# A nanobody against the helical face of a DUF4440 protein

This site on a DUF4440 domain-containing protein from Actinomycetota posed a mixed chemical problem. Opposite charges sat side by side on a helix that continued into small, nonpolar residues, with a strand alongside. A binder covering such a surface has to make up for the water it strips from charged groups while fitting a shallow neighboring patch.

Target sequence: MSAMQDPQADGETLYREFIGAVAAKDWNAVDAILAADFQSVHTDGARDKAKEMEMLKAEDLGQLSLTDFTSTRAGDTIVATHWLSVEETINGSRLSTKPAPRLTVWRQGAAGWQIIAIANLNPA

Starting nanobody (VHH): QVQLVESGGGLVQVGGSLRLSCVVSGSTFSYYLVGWYRQAPGKRREMVADIFAGDITDYAGSVKGRFTISRDNAKKTSYLQMNNVKPEDTGVYYCRLLKRGRYWGQGTQVTVSS

Folding the sequences together gives this model.
Amino acid sequence: MSAMQDPQADGETLYREFIGAVAAKDWNAVDAILAADFQSVHTDGARDKAKEMEMLKAEDLGQLSLTDFTSTRAGDTIVATHWLSVEETINGSRLSTKPAPRLTVWRQGAAGWQIIAIANLNPA
Amino acid sequence: QVQLVESGGGLVQVGGSLRLSCVVSGSTFSYYLVGWYRQAPGKRREMVADIFAGDITDYAGSVKGRFTISRDNAKKTSYLQMNNVKPEDTGVYYCRLLKRGRYWGQGTQVTVSS
């Protein structure tokens, strides 16, 4: 059973499955994980689901490190934070590998857990 | 139907080495997303190492530099090489597949003795 289908999943397990799907370029899985009402905020502005999908498809991930997960749950909502360091490029340009914090909000619905919000706190 | 079978556990002396294997059957192991986890007596199951597509890896801080995760795509197998083992490495080691339909194996016991 996917973590997305596990009512007792935690934020670390959920996020690792999500980033694994992105690393694999499994866009059907990524599309299923991002909620239709998804939104995110990044240093360059806010994104809806369509824009987030566009940006994820333009990325090439390399080595990564996921540390310091903290996760809280209230009913059908999980709020998780962690640090991420990742080697990545967008359209051939290398991005910073400095560890940066992430906040991810998950909602459990009839189809399983989905991401409804991400805050990306990369340094400017 | 997906099955994961761990093997290679056993008794090992402090400072010694073991290699664990996880064989996956019945699944599309096409992007080979495998994780290794462990559970010590009285503790929660904890992540040890993940291997994602493109041989992207991540390790728990407590094992980094001592353990190495790898895979052999032809054999649908992931390996966890455990070097310089410590008493705190004792526990049941599980593998899981990170693709949709997450699956756990039954586990393999590793016991580190002094």

All structures and binding outcomes here were predicted by computation, not measured. Residues are numbered sequentially along each chain, without an antibody scheme. Each candidate was compared with its parent sequence, the best design at that point.

## CDR3 and the CDR2 patch

The first candidate carried R102G in CDR3, where the arginine had paired backbones with target M1, lain against S2 and A3, and formed a salt bridge with D6. In the presence of R102G, predicted binding was greatly diminished. No reliable pose emerged, suggesting that this parent depended on its hold on the target's N-terminus.

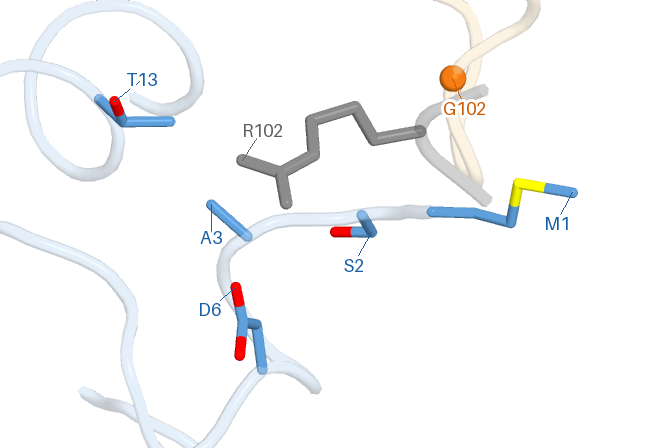
R102G near target M1, S2, A3 and D6, with the old side chain gray, the new residue orange and target residues blue. Each close-up shows one of several predicted models, with close polar atoms joined by dashes; the text follows the consensus of the predictions, so the two can differ.

R96P replaced a CDR3 arginine that only grazed target T13 and R16. The variant's modeled binding outperformed the parent's, and the swap was kept. Proline made no lasting contact, but the pose shifted and binder Y32 settled against target G20, A21 and A24. The benefit was probably indirect, through loop shape.

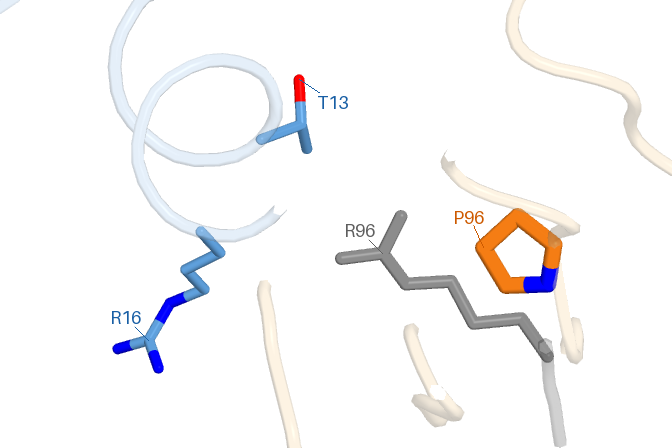
R96P beside target T13 and R16.

F52R and I56G were combined in CDR2, where F52 had covered target I19 and G20, and I56 had lain along target G62, Q63 and L64. The prediction was a large loss of binding. No dependable pose was found. Lost nonpolar packing was a plausible cause, though neither swap was isolated.

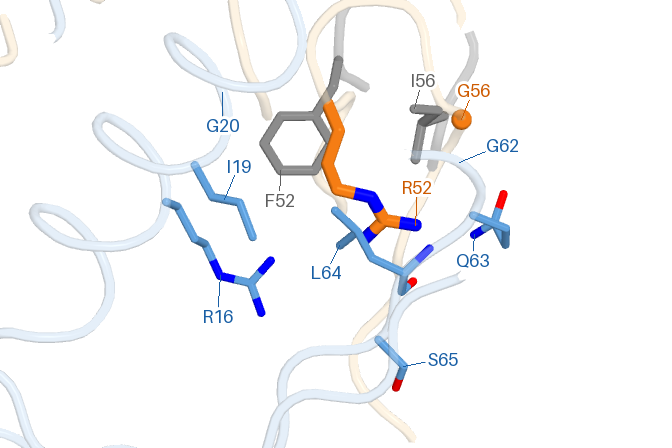
F52R and I56G laid onto the parent's pose, near target I19, G20 and G62 to L64.

L98N altered a CDR3 leucine resting against target E17. Predicted engagement of the target waned sharply, leaving no well-defined complex. Asparagine is similar in size but polar, so the loop may have needed a hydrophobic residue here.

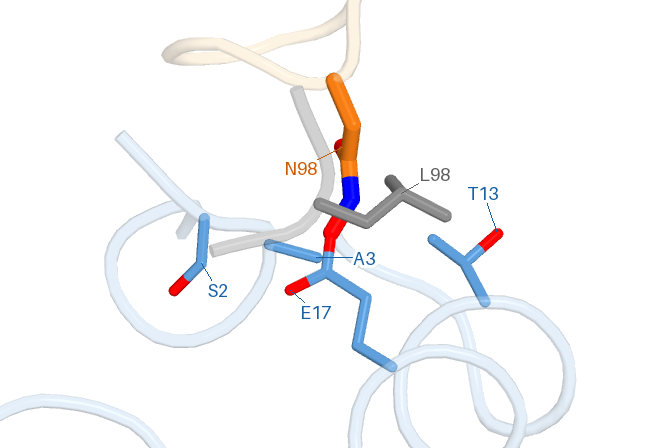
L98N near target T13 and E17.

A53P changed a CDR2 alanine that touched target A24. The complex was predicted to bind less tightly than the parent's. Proline reached both A23 and A24 on the target, but the pose moved, perhaps because its rigid ring distorted the loop.

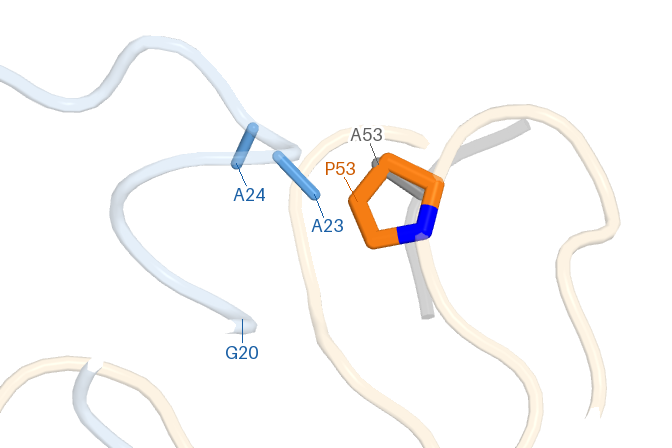
A53P beside target G20, A23 and A24.

F52Y and L98E changed the binder's ring over target I19 and G20 and its leucine against target E17. With both present, modeled binding appeared much diminished, and the pose was uncertain. Glutamate may have repelled target E17, or the added hydroxyl may have suited the nonpolar patch poorly.

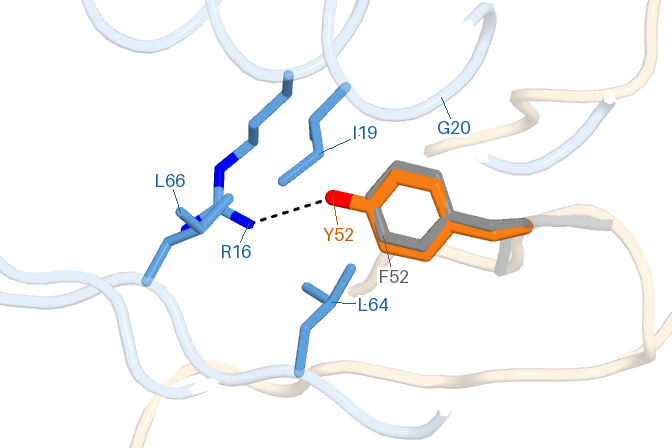
F52Y near target I19, G20 and L64.

## The loops along the target helix

One candidate combined Y32K in CDR1 with K99R and R102G in CDR3. In the parent sequence, Y32 covered target G20, A21 and A24, while K99 brushed target E17. R102 now contacted target D6, T13 and L14, hydrogen-bonding to T13. This variant outperformed its parent in predicted binding, and all three swaps were carried forward.

In the shifted pose, K32 met target A24 and D26, R99 met target T13 and E17, and G102 skimmed target D6. Binder Q39 and R45 gained hydrogen bonds to target Q8, and binder R100 paired backbones with target W113, although binder D58 lost its bond to target L66. The new anchors may explain why R102G was now tolerated, but no single swap could be credited.

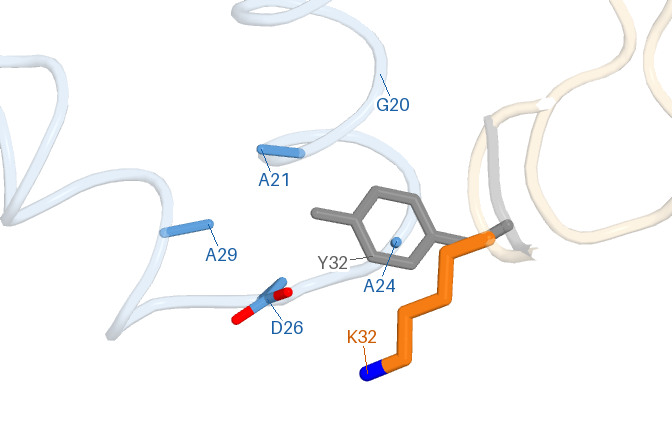
Y32K near target G20, A21, A24 and D26.

D50L removed a CDR2 salt bridge to target R16. The computed result was a steep reduction in binding. Leucine still lay against R16, but the binder shifted and lost packing on target T13 and E17. Nonpolar contact apparently could not replace charge pairing.

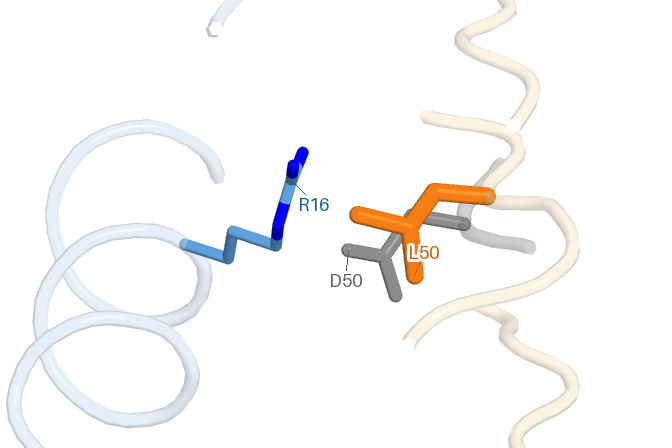
D50L beside target R16.

R99N and R100V were paired in CDR3. R99 had contacted target T13 and E17, while R100 had rested on target A32 and W113 and hydrogen-bonded to E17, A111 and W113. Modeled engagement waned greatly. Both replacements merely grazed target E17 in an altered pose, probably lacking the reach to maintain that network.

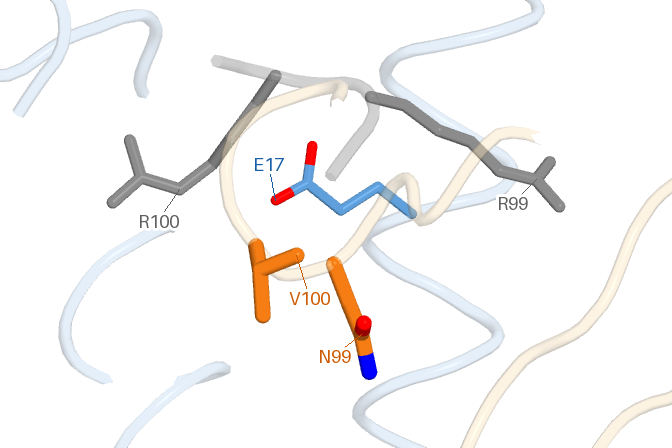
R99N and R100V near target E17, with the parent laid onto the new pose.

I56E, L98T and R100K together changed the binder's contact with target G62 and Q63, its light touch on E17, and its network around W113, respectively. The complex was expected to bind far less tightly than the parent's, and no credible pose was obtained. Lost hydrophobic surface and lysine's more limited hydrogen bonding could each have contributed.

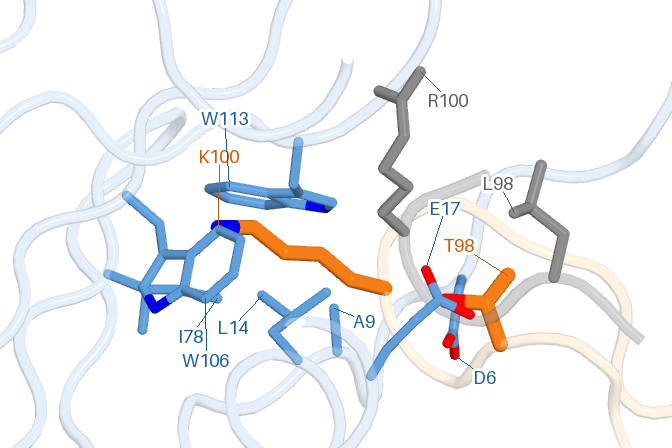
L98T and R100K laid onto the parent's pose, near target L14, E17 and W113.

L33N replaced a CDR1 leucine lying against target E17. In its presence, predicted binding appeared essentially unaffected, and the parent sequence was retained. Asparagine touched target G20 and hydrogen-bonded to the backbone of target R16, seemingly an even trade.

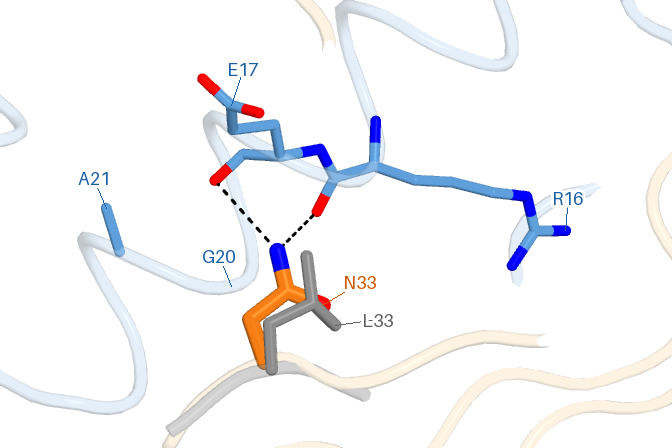
L33N beside target R16, E17 and G20.

D58N neutralized a CDR2 salt-bridge partner of target R16, while G102D added an acid where glycine had skimmed target D6. Predicted binding fell far below the parent's, with no settled pose. The lost charge pair, repulsion from target D6, or both may have been responsible.

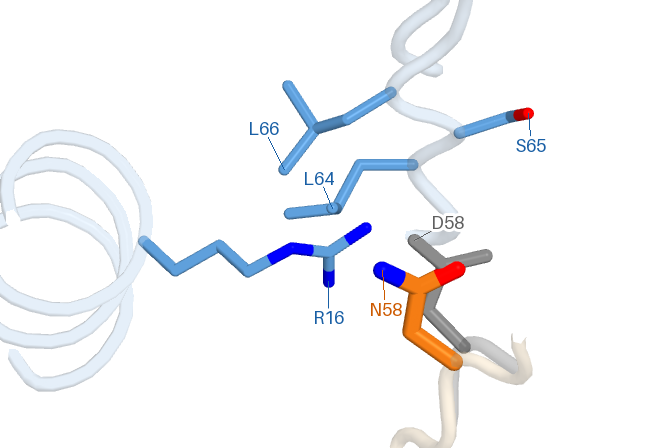
D58N laid onto the parent's pose, near target R16 and L64 to L66.

## Around target R16, E17 and G20

L33N was next paired with the reversion P96R. Binder L33 had rested on target E17, and P96 had no stable contact. The prediction was enhanced binding, and this candidate became the parent sequence. R96 formed a salt bridge with target E17, N33 hydrogen-bonded to the backbone of target G20, and the shifted binder gained packing on target L64 and S65 while shedding some contacts elsewhere. Because L33N alone had been neutral, arginine probably supplied the gain, possibly with help from N33. In the starting design, R96 had lacked this salt bridge.

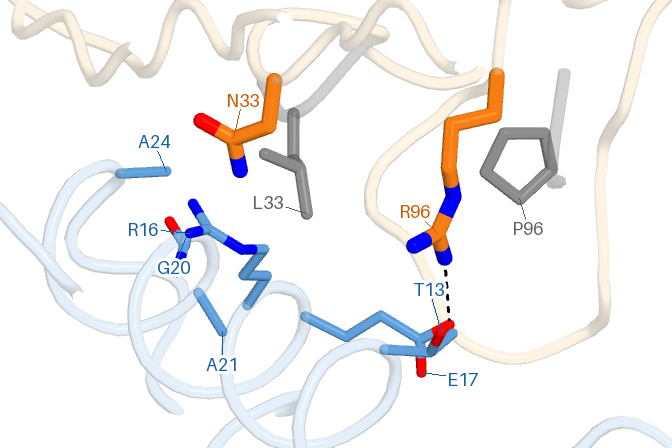
L33N and P96R near target R16, E17 and G20.

L98I changed the CDR3 leucine, which now lay against target R16. Predicted engagement persisted about unchanged, and the swap was not kept. Isoleucine contacted target E17, while binder R96 lost its packing there. Preserved hydrophobic character likely explained the tolerance.

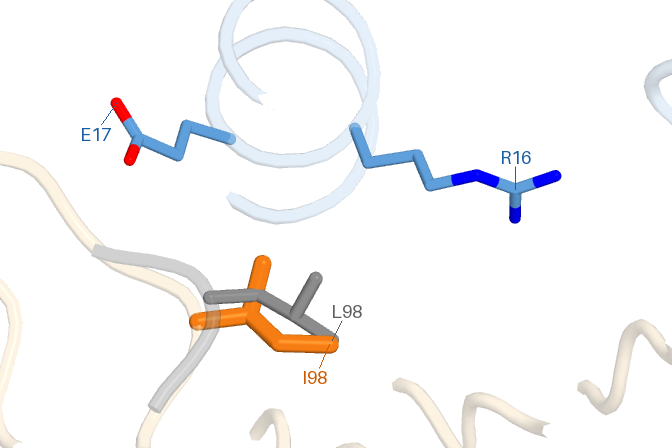
L98I beside target R16 and E17.

D50Q put a neutral amide in place of the binder acid paired with target R16. The modeled complex bound far less tightly than the parent's. Glutamine hydrogen-bonded to R16, but the pose moved and binder R100 lost contacts with target I33 and W113. As with leucine, the missing charge was the likely cause.

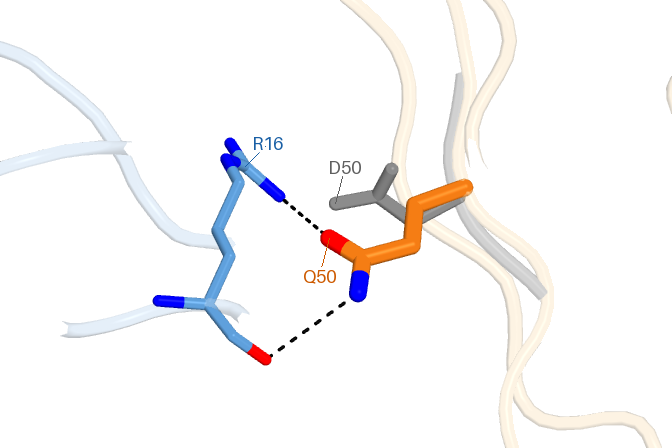
D50Q beside target R16.

N33T replaced the CDR1 asparagine bonded to the backbone of target G20. With threonine present, computed binding appeared strongly diminished. It scarcely reached G20, and binder R96, L98 and R100 lost contacts as the pose changed. Since leucine had served earlier without that bond, threonine's shorter, β-branched shape may also have mattered.

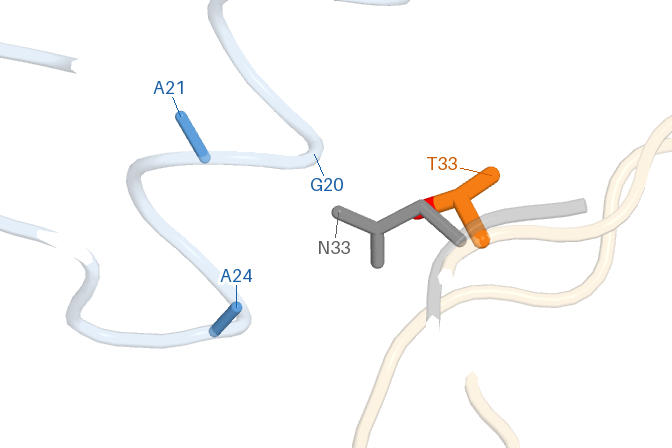
N33T near target G20, A21 and A24.

R99H changed a CDR3 arginine that by now only brushed target E17. The variant underperformed its parent in predicted binding. Histidine touched target A21 and hydrogen-bonded to D26, with which binder R100 also formed a salt bridge. The accompanying shift cost packing on target R16, E17 and I33, which probably outweighed those gains.

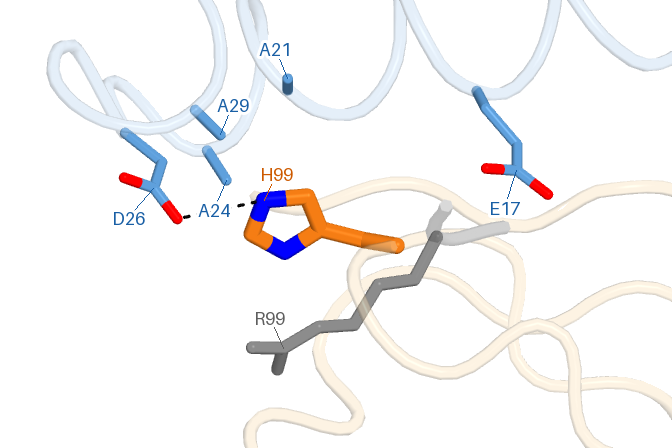
R99H near target E17, A21 and D26.

## The whole interface

The best design carried Y32K, L33N, K99R and R102G, with R96 restored. It had a confidently modeled interface and was predicted to bind far better than the starting nanobody.

Final sequence: QVQLVESGGGLVQVGGSLRLSCVVSGSTFSYKNVGWYRQAPGKRREMVADIFAGDITDYAGSVKGRFTISRDNAKKTSYLQMNNVKPEDTGVYYCRLLRRGGYWGQGTQVTVSS

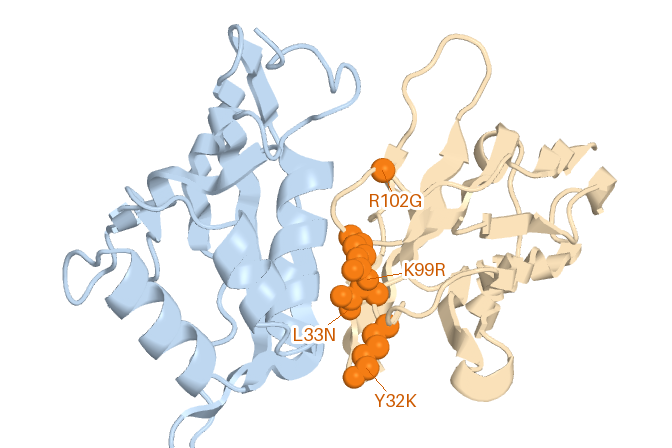
The final complex, with the target pale blue, the binder pale orange and side chains that differ from the start as orange spheres.

The predictions favored matched charges on the target helix: aspartates at binder positions 50 and 58 for target R16, and arginine at 96 when it could reach target E17. They also favored nonpolar cover, with binder F52 over target I19 and G20, I56 along the target strand, alanine at 53, and leucine or isoleucine at 98. Binder N33 and R100 supplied hydrogen bonds to the target backbone. Support for positions 52, 56, 58 and 100 came only from their contacts and from combined swaps.

The changes to avoid in the binder, by these predictions, were neutralizing D50, making position 98 polar, and introducing proline at 53, threonine at 33 or histidine at 99. Removing R102 was tolerated only alongside other swaps, in a pose anchored elsewhere.